Editing a minibinder against a bacterial transcriptional activator domain-containing protein

The target is a bacterial transcriptional activator domain-containing protein from an Acidobacteriota bacterium.

Target sequence: MNLHFRLGRALLLESHAAEVLAEARKEFEAELKLNPQDAVAEYEIGQILLTENKPADAGPHLERAVARSPDFPEALISLAKMRADSRKYADAIRMLEHAVELQPLNESAHYNLMLAYRNAGRGDDALREKAAIDKLQRPPQGEFTEFLKKLGEKAPSQ

Starting binder sequence: SAEDRLAAELREELTRQFLKMLENIIQFPLKARENFRLLRRDLREVRRIVKNSDRFSPRNKQAFFDLIDKLEAIIERLEPIVLARARRIRQ

The two are predicted to dock like this:
């Protein structure tokens, strides 16, 4: 897998989210018309509304997404952030703890849980989450040092 | 030449290691600013080692510098994108 492919994938993901929101919303709204219980469609509409800076409109969609699919980490995180913005920290913490249980490597879940703990006055819990975030980094170990050693080898004395 | 082959193999390995480090940075955006700083530092160290090497011809050294310049340009392009992703996580 070459660098161009990896770079292209990252740019496409960013571009996709920014450029196709209106069409995606129409598709998710049509899906809900056919399947009113589709939690993913509710979540996606909620996320689009948040991107459009319409949190009051997004809230009911995110609430329905979590109600229909209680083990939906992305929806839990989004709804919890809204609860924290309204200073409902106990609710936010409960949802974020569940999201961390579902996806222990989710950086956004840990970060928002850390903030919710801090804002709720639970500093020791926030420090544990900060440590968890720091551990999520998994840089390559040893291999680059070995490469540097090979690169720096002296010319043969012969 | 055996030198040319070795230099080319080491440039391929540098590219591979860079891609592994970059992939990790992209996966964990909250630490991206520091991790890009460290990645730039790593490239500076590669440049220093190549510059001071007695193993490589000037032509092969230049090929390393050209590769490093290209990798640094990739960092400049990607860092704003990854930092924007970090900001969305933090709101």
């Amino acid at each position: 897998m070459n660098l161009h492919f990896r770079l292209g994938r990252a740019l496409l993901l960013e571009s996709h989210a920014a450029e196709v929101l209106a069409e995606a919303r129409k598709e998710f709204e049509a899906e809900l018309k056919l399947n009113p219980q589709d939690a993913v469609a509710e979540y996606e509409i909620g996320q689009i509304l948040l991107t459009e800076n319409k949190p009051a409109d997004a809230g009911p969609h995110l609430e329905r997404a979590v109600a229909r699919s209680p083990d939906f980490p992305e929806a839990l995180i989004s709804l919890a952030k809204m609860r924290a913005d309204s200073r409902k920290y106990a609710d936010a913490i409960r949802m974020l703890e569940h999201a961390v249980e579902l996806q222990p490597l989710n950086e956004s879940a840990h970060y928002n849980l850390m903030l919710a703990y801090r804002n709720a006055g639970r500093g020791d819990d926030a420090l544990r989450e900060k440590a968890a975030i720091d551990k999520l980094q998994r840089p390559p170990q040893g291999e680059f040092t070995e490469f540097l050693k090979k690169l720096g080898e002296k010319a043969p004395s012969q | 030449s055996a030198e040319d082959r070795l230099a080319a193999e080491l440039r391929e390995e540098l590219t591979r290691q860079f891609l592994k480090m970059l992939e990790n940075i992209i996966q964990f955006p909250l630490k991206a600013r520091e991790n890009f700083r460290l990645l730039r530092r790593d490239l500076r160290e590669v440049r220093r080692i190549v510059k001071n090497s007695d193993r490589f011809s000037p032509r092969n050294k230049q090929a390393f510098f050209d590769l490093i310049d290209k990798l640094e340009a990739i960092i400049e392009r990607l860092e704003p994108i990854v930092l924007a992703r970090a900001r969305r996580i933090r709101q």

All structures and outcomes here are computed predictions, judged at the binding interface, and none has been measured.

The starting binder is the first parent sequence. Its loop residue P29 grazes target E107, and E45, in helix 2, rests against target L148. Which direction does predicted binding move with P29L and E45S?

Result: Downward. The variant cannot be placed reliably on the target. Losing proline may loosen the loop, and serine may be too short to cover L148, but the two effects cannot be separated.

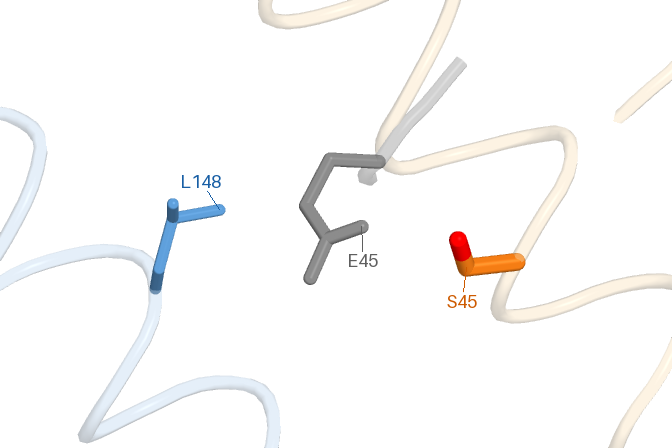
E45S near target L148, drawn on the parent's pose, with the old side chain gray, the new one orange and target residues blue. Here and below, any dashes link polar atoms that lie close in one sampled model; only those that persist from model to model count as bonds in the text.

Binder K20, in helix 1, forms a salt bridge with target E143, while I49, in helix 2, lies against target L148 and L151. After K20I and I49F, how well is this binder expected to bind?

Result: Probably less well than before. No dependable binding arrangement emerges. Isoleucine cannot make the salt bridge and phenylalanine may crowd the leucines, so either edit could be responsible.

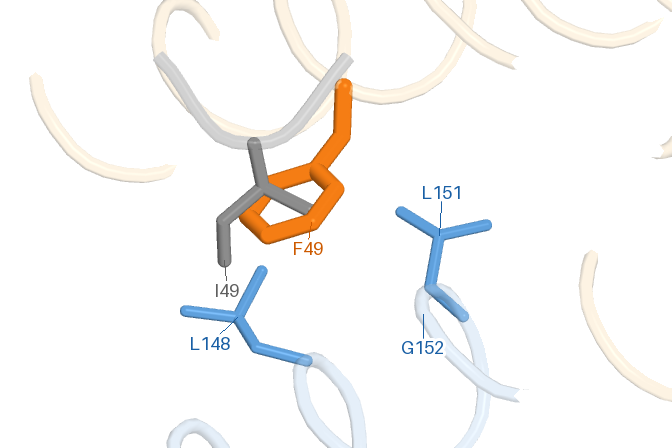
I49F with target L148, L151 and G152.

Binder N24, in helix 1, hydrogen-bonds to the backbone of target R138. Is N24H a neutral change as far as predicted binding goes?

Result: No, it's beneficial, and this variant becomes the parent sequence. H24 keeps that bond, adds one to the backbone of target L136, and lies against Q137, P139 and P140. A flat, polar ring probably suits this stretch because it can both bond to exposed backbone and cover the prolines.

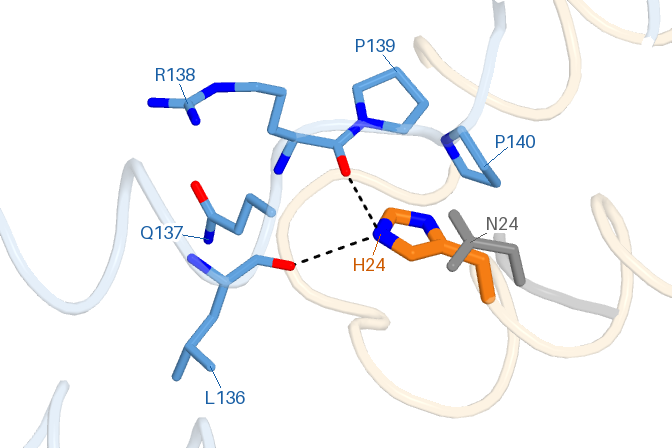
N24H with target L136, Q137, R138, P139 and P140.

Binder E13, in helix 1, leans on target F147, and R88, in helix 3, on target H16. With E13D and R88K, is modelled binding tightened or loosened?

Result: Seemingly neither, so the parent sequence stays. D13 still meets F147, while K88 only brushes target H16 and K81. Both edits preserve charge, which may explain the tolerance.

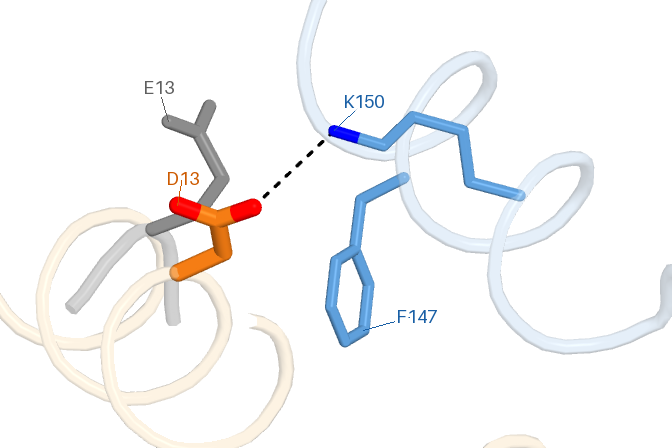
E13D with target F147 and K150.

Binder V50, in helix 2, contacts target L151. Is the V50A variant predicted to bind more tightly than the parent sequence?

Result: No, binding is essentially unchanged, and valine stays. A50 scarcely reaches L151 and binder F56 loses touch with it, while binder V46 gains contact with target F147. Neighboring side chains apparently compensate for the smaller residue.

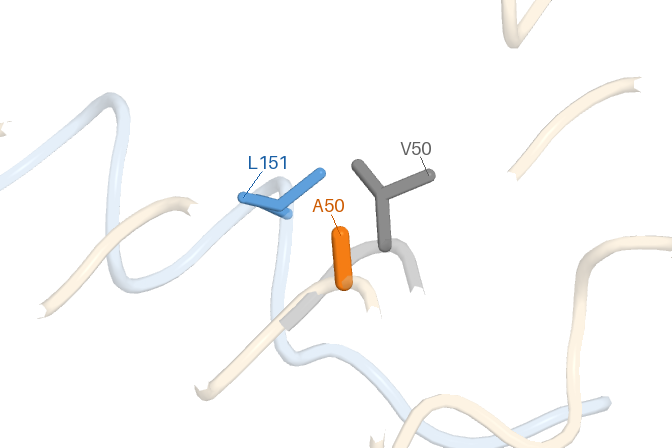
V50A with target L151.

Binder R88 sits against target H16. Is the R88N variant expected to keep, gain or lose binding?

Result: Likely to keep it, and the edit is not carried forward. N88 trades the H16 contact for a backbone hydrogen bond to target K81. Arginine's length and charge seem dispensable here.

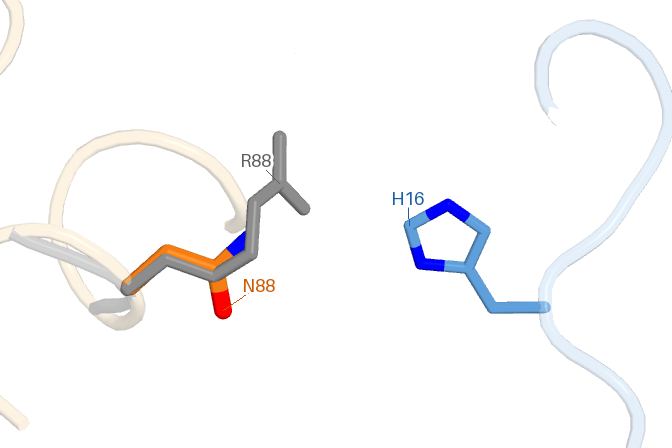
R88N with target H16.

Binder H24 bonds to the backbone of target L136 and R138 and covers Q137, P139 and P140. The binder's terminal Q91 lightly touches target K81. Which direction does computed binding move with H24I and Q91W?

Result: Downward. The complex becomes uncertain, and both edits are dropped. Isoleucine cannot supply histidine's side-chain hydrogen bonds, a plausible cause, though the bulky tryptophan may also contribute.

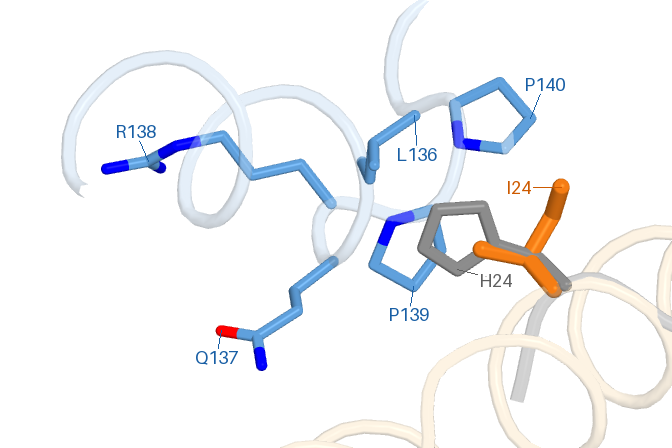
H24I with target L136, Q137, R138, P139 and P140.

Binder I89, at the end of helix 3, nestles against target S108 and makes a backbone hydrogen bond to target K81. After I89F, how well is this binder predicted to bind?

Result: Probably less well than before. This edit alone leaves the binder without a reliable position on the target. The space beside S108 may suit a branched aliphatic side chain better than a broad ring.

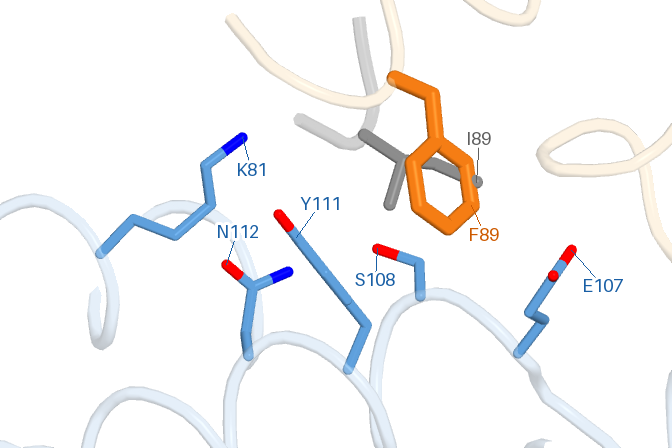
I89F with target K81, E107, S108, Y111 and N112.

Binder K31, in a loop, lies along target Q137. Is K31R a neutral change for modelled binding?

Result: Yes, neutral, and lysine stays. R31 makes the same contact, suggesting that either long, positive side chain serves.

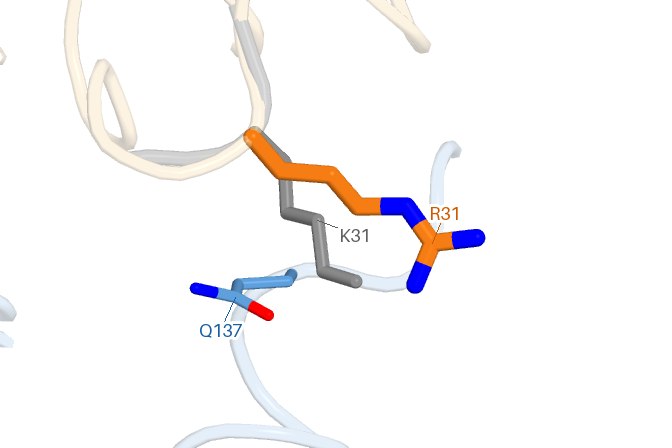
K31R with target Q137.

Binder L10, in helix 1, touches target F147, K150 and L151, and D42, in helix 2, touches target F144. With L10Y and D42N, is predicted binding tightened or loosened?

Result: Tightened, by the look of it, and by a large margin. Both edits enter the parent sequence. Y10 stays against K150 and L151 and hydrogen-bonds to the K150 backbone. N42 keeps the F144 contact and bonds to target Q141. Binder Q17 now reaches target F147 and binder M21 meets target P139 and P140, although binder R55 loses its salt bridge with target E153.

Tyrosine offers a hydroxyl as well as a nonpolar surface, and a neutral amide may sit more comfortably than a carboxylate beside F144. How the gain divides between the edits is unknown.

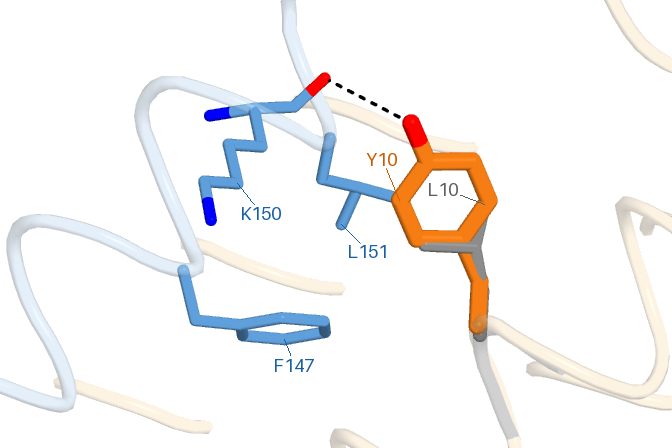
L10Y with target F147, K150 and L151.

Binder Q17, in helix 1, lies among target E143, F144 and F147. Is the Q17R variant predicted to bind more tightly than the parent sequence?

Result: No, binding is essentially unchanged, and glutamine stays. R17 keeps those contacts and forms a salt bridge with E143. Binder E13 also pairs with target K150, but binder Y10 loses its bond to the K150 backbone. The gains and the loss may cancel.

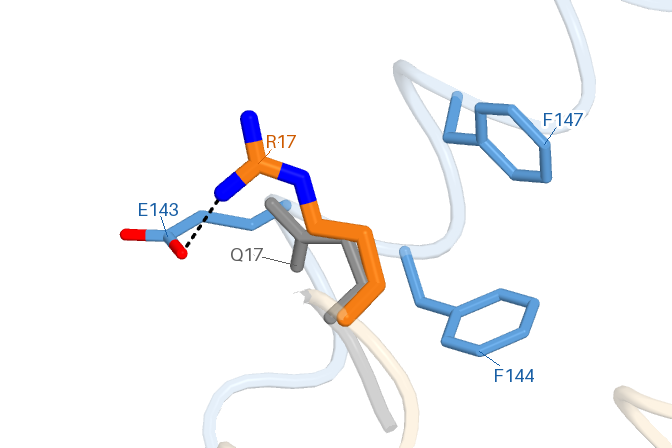
Q17R with target E143, F144 and F147.

Binder R88 now only skims target H16 and K81, while binder I89 touches target S108 and bonds through its backbone to K81. Is the variant with R88Q and I89K expected to keep, gain or lose binding?

Result: Likely to lose binding, and heavily. Neither new residue holds a lasting contact with the target. Position 88 tolerated lysine and asparagine, so suspicion falls on I89K, which puts a positive charge near target K81. This variant does not isolate it, however.

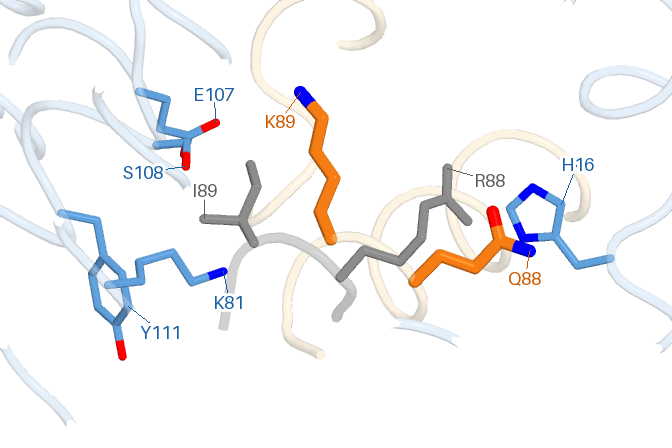
I89K and R88Q with target H16, K81, E107, S108 and Y111.

Binder N35, in helix 2, bonds to the backbone of target Q137 and touches P139. Binder L71, in helix 3, makes no persistent target contact. Which direction does predicted binding move with N35L and L71M?

Result: Upward, and both edits join the parent sequence. L35 gives up the hydrogen bond but stays against P139, and M71 remains off the interface. Binder H24 shifts a backbone bond from target L136 to Q137. Binder Q17 gains a bond to the backbone of target F144, while binder M21 loses contact with that residue. Leucine may be a better nonpolar partner for proline, but an indirect effect of M71 cannot be excluded.

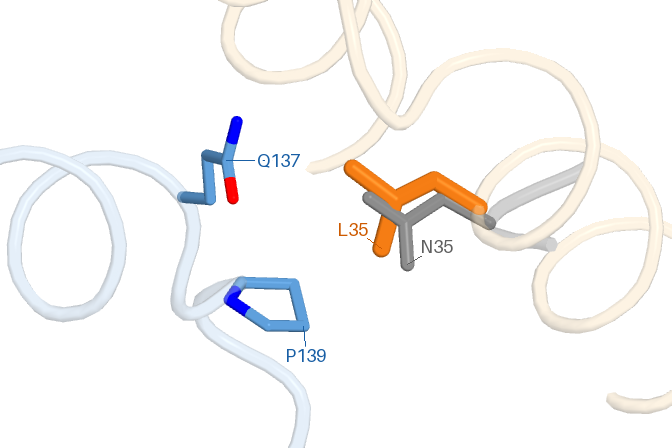
N35L with target Q137 and P139.

Binder Q17 now bonds to the backbone of target F144 as well as touching E143, F144 and F147. Binder E23, in helix 1, has no regular partner on the target. After Q17R and E23K, how well is this binder expected to bind?

Result: Probably about as well as before, so neither edit is kept. K23 also finds no partner. Salt bridges again form from binder R17 to target E143 and from binder E13 to target K150, but the backbone bonds made by Q17 and Y10 disappear. It looks like another even trade.

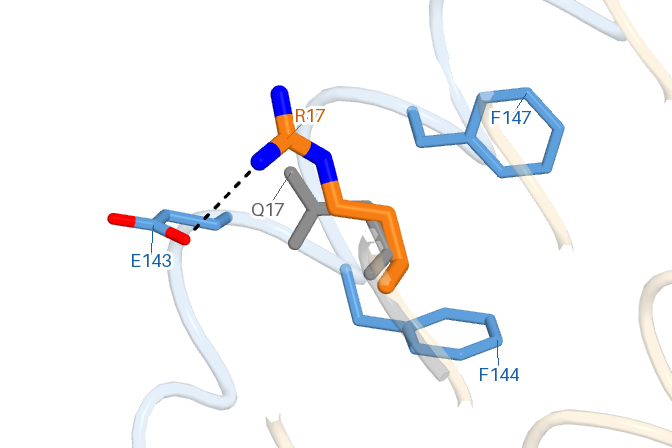
Q17R with target E143, F144 and F147.

Binder N42 hydrogen-bonds to target Q141 and rests against F144. Is N42A a neutral change as far as computed binding goes?

Result: No, it's detrimental, and asparagine stays. A42 still touches F144 but cannot bond to Q141. Binder Q17 gains a bond to target E143 while losing its F144 backbone bond and F147 contact, and binder M21 leaves target P140. The amide probably helps hold this whole region in place.

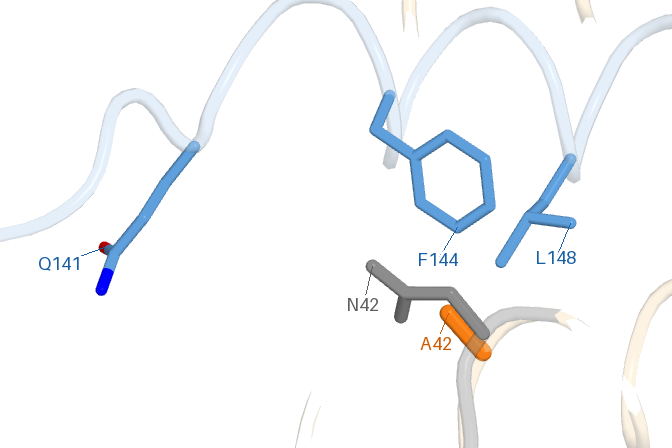
N42A with target Q141, F144 and L148.

The best design carries L10Y, N24H, N35L, D42N and L71M. It is predicted to bind far better than the starting binder, with a confidently modelled interface.

Final binder sequence: SAEDRLAAEYREELTRQFLKMLEHIIQFPLKARELFRLLRRNLREVRRIVKNSDRFSPRNKQAFFDLIDKMEAIIERLEPIVLARARRIRQ

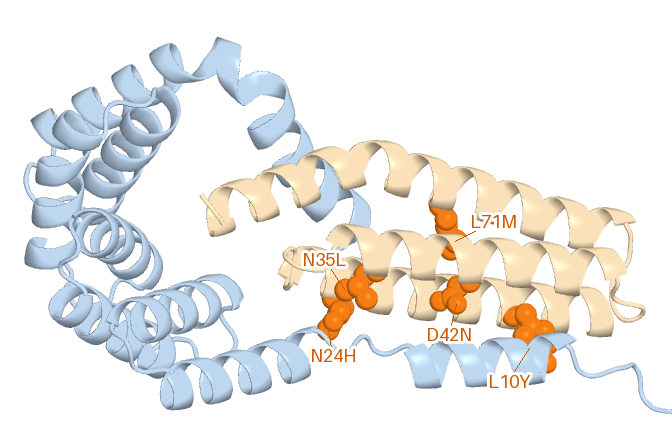
The final complex, with the target pale blue, the binder pale orange and side chains that differ from the start as orange spheres.

The predictions favor a binder that covers the target's nonpolar F144, F147, L148 and L151, here using binder Y10, L14, Q17, V46 and I49 among others. Around that patch they favor hydrogen-bonding side chains: histidine at binder position 24 for the target backbone at Q137 and R138, and asparagine at 42 for target Q141. Tyrosine at 10 and leucine at 35 also appear suitable, though each arrived with another edit. Farther along, binder F28 and L30 meet target E107, and position 89 favors isoleucine beside target S108.

Binder positions 13, 17, 31, 50 and 88 tolerate the substitutions seen in the neutral variants, and extra salt bridges bring no predicted gain when hydrogen bonds are lost in exchange. The predictions argue against alanine at 42 and phenylalanine at 89, and probably against lysine at 89. They also advise caution with the pairs P29L and E45S, K20I and I49F, and H24I and Q91W, whose individual effects remain unresolved.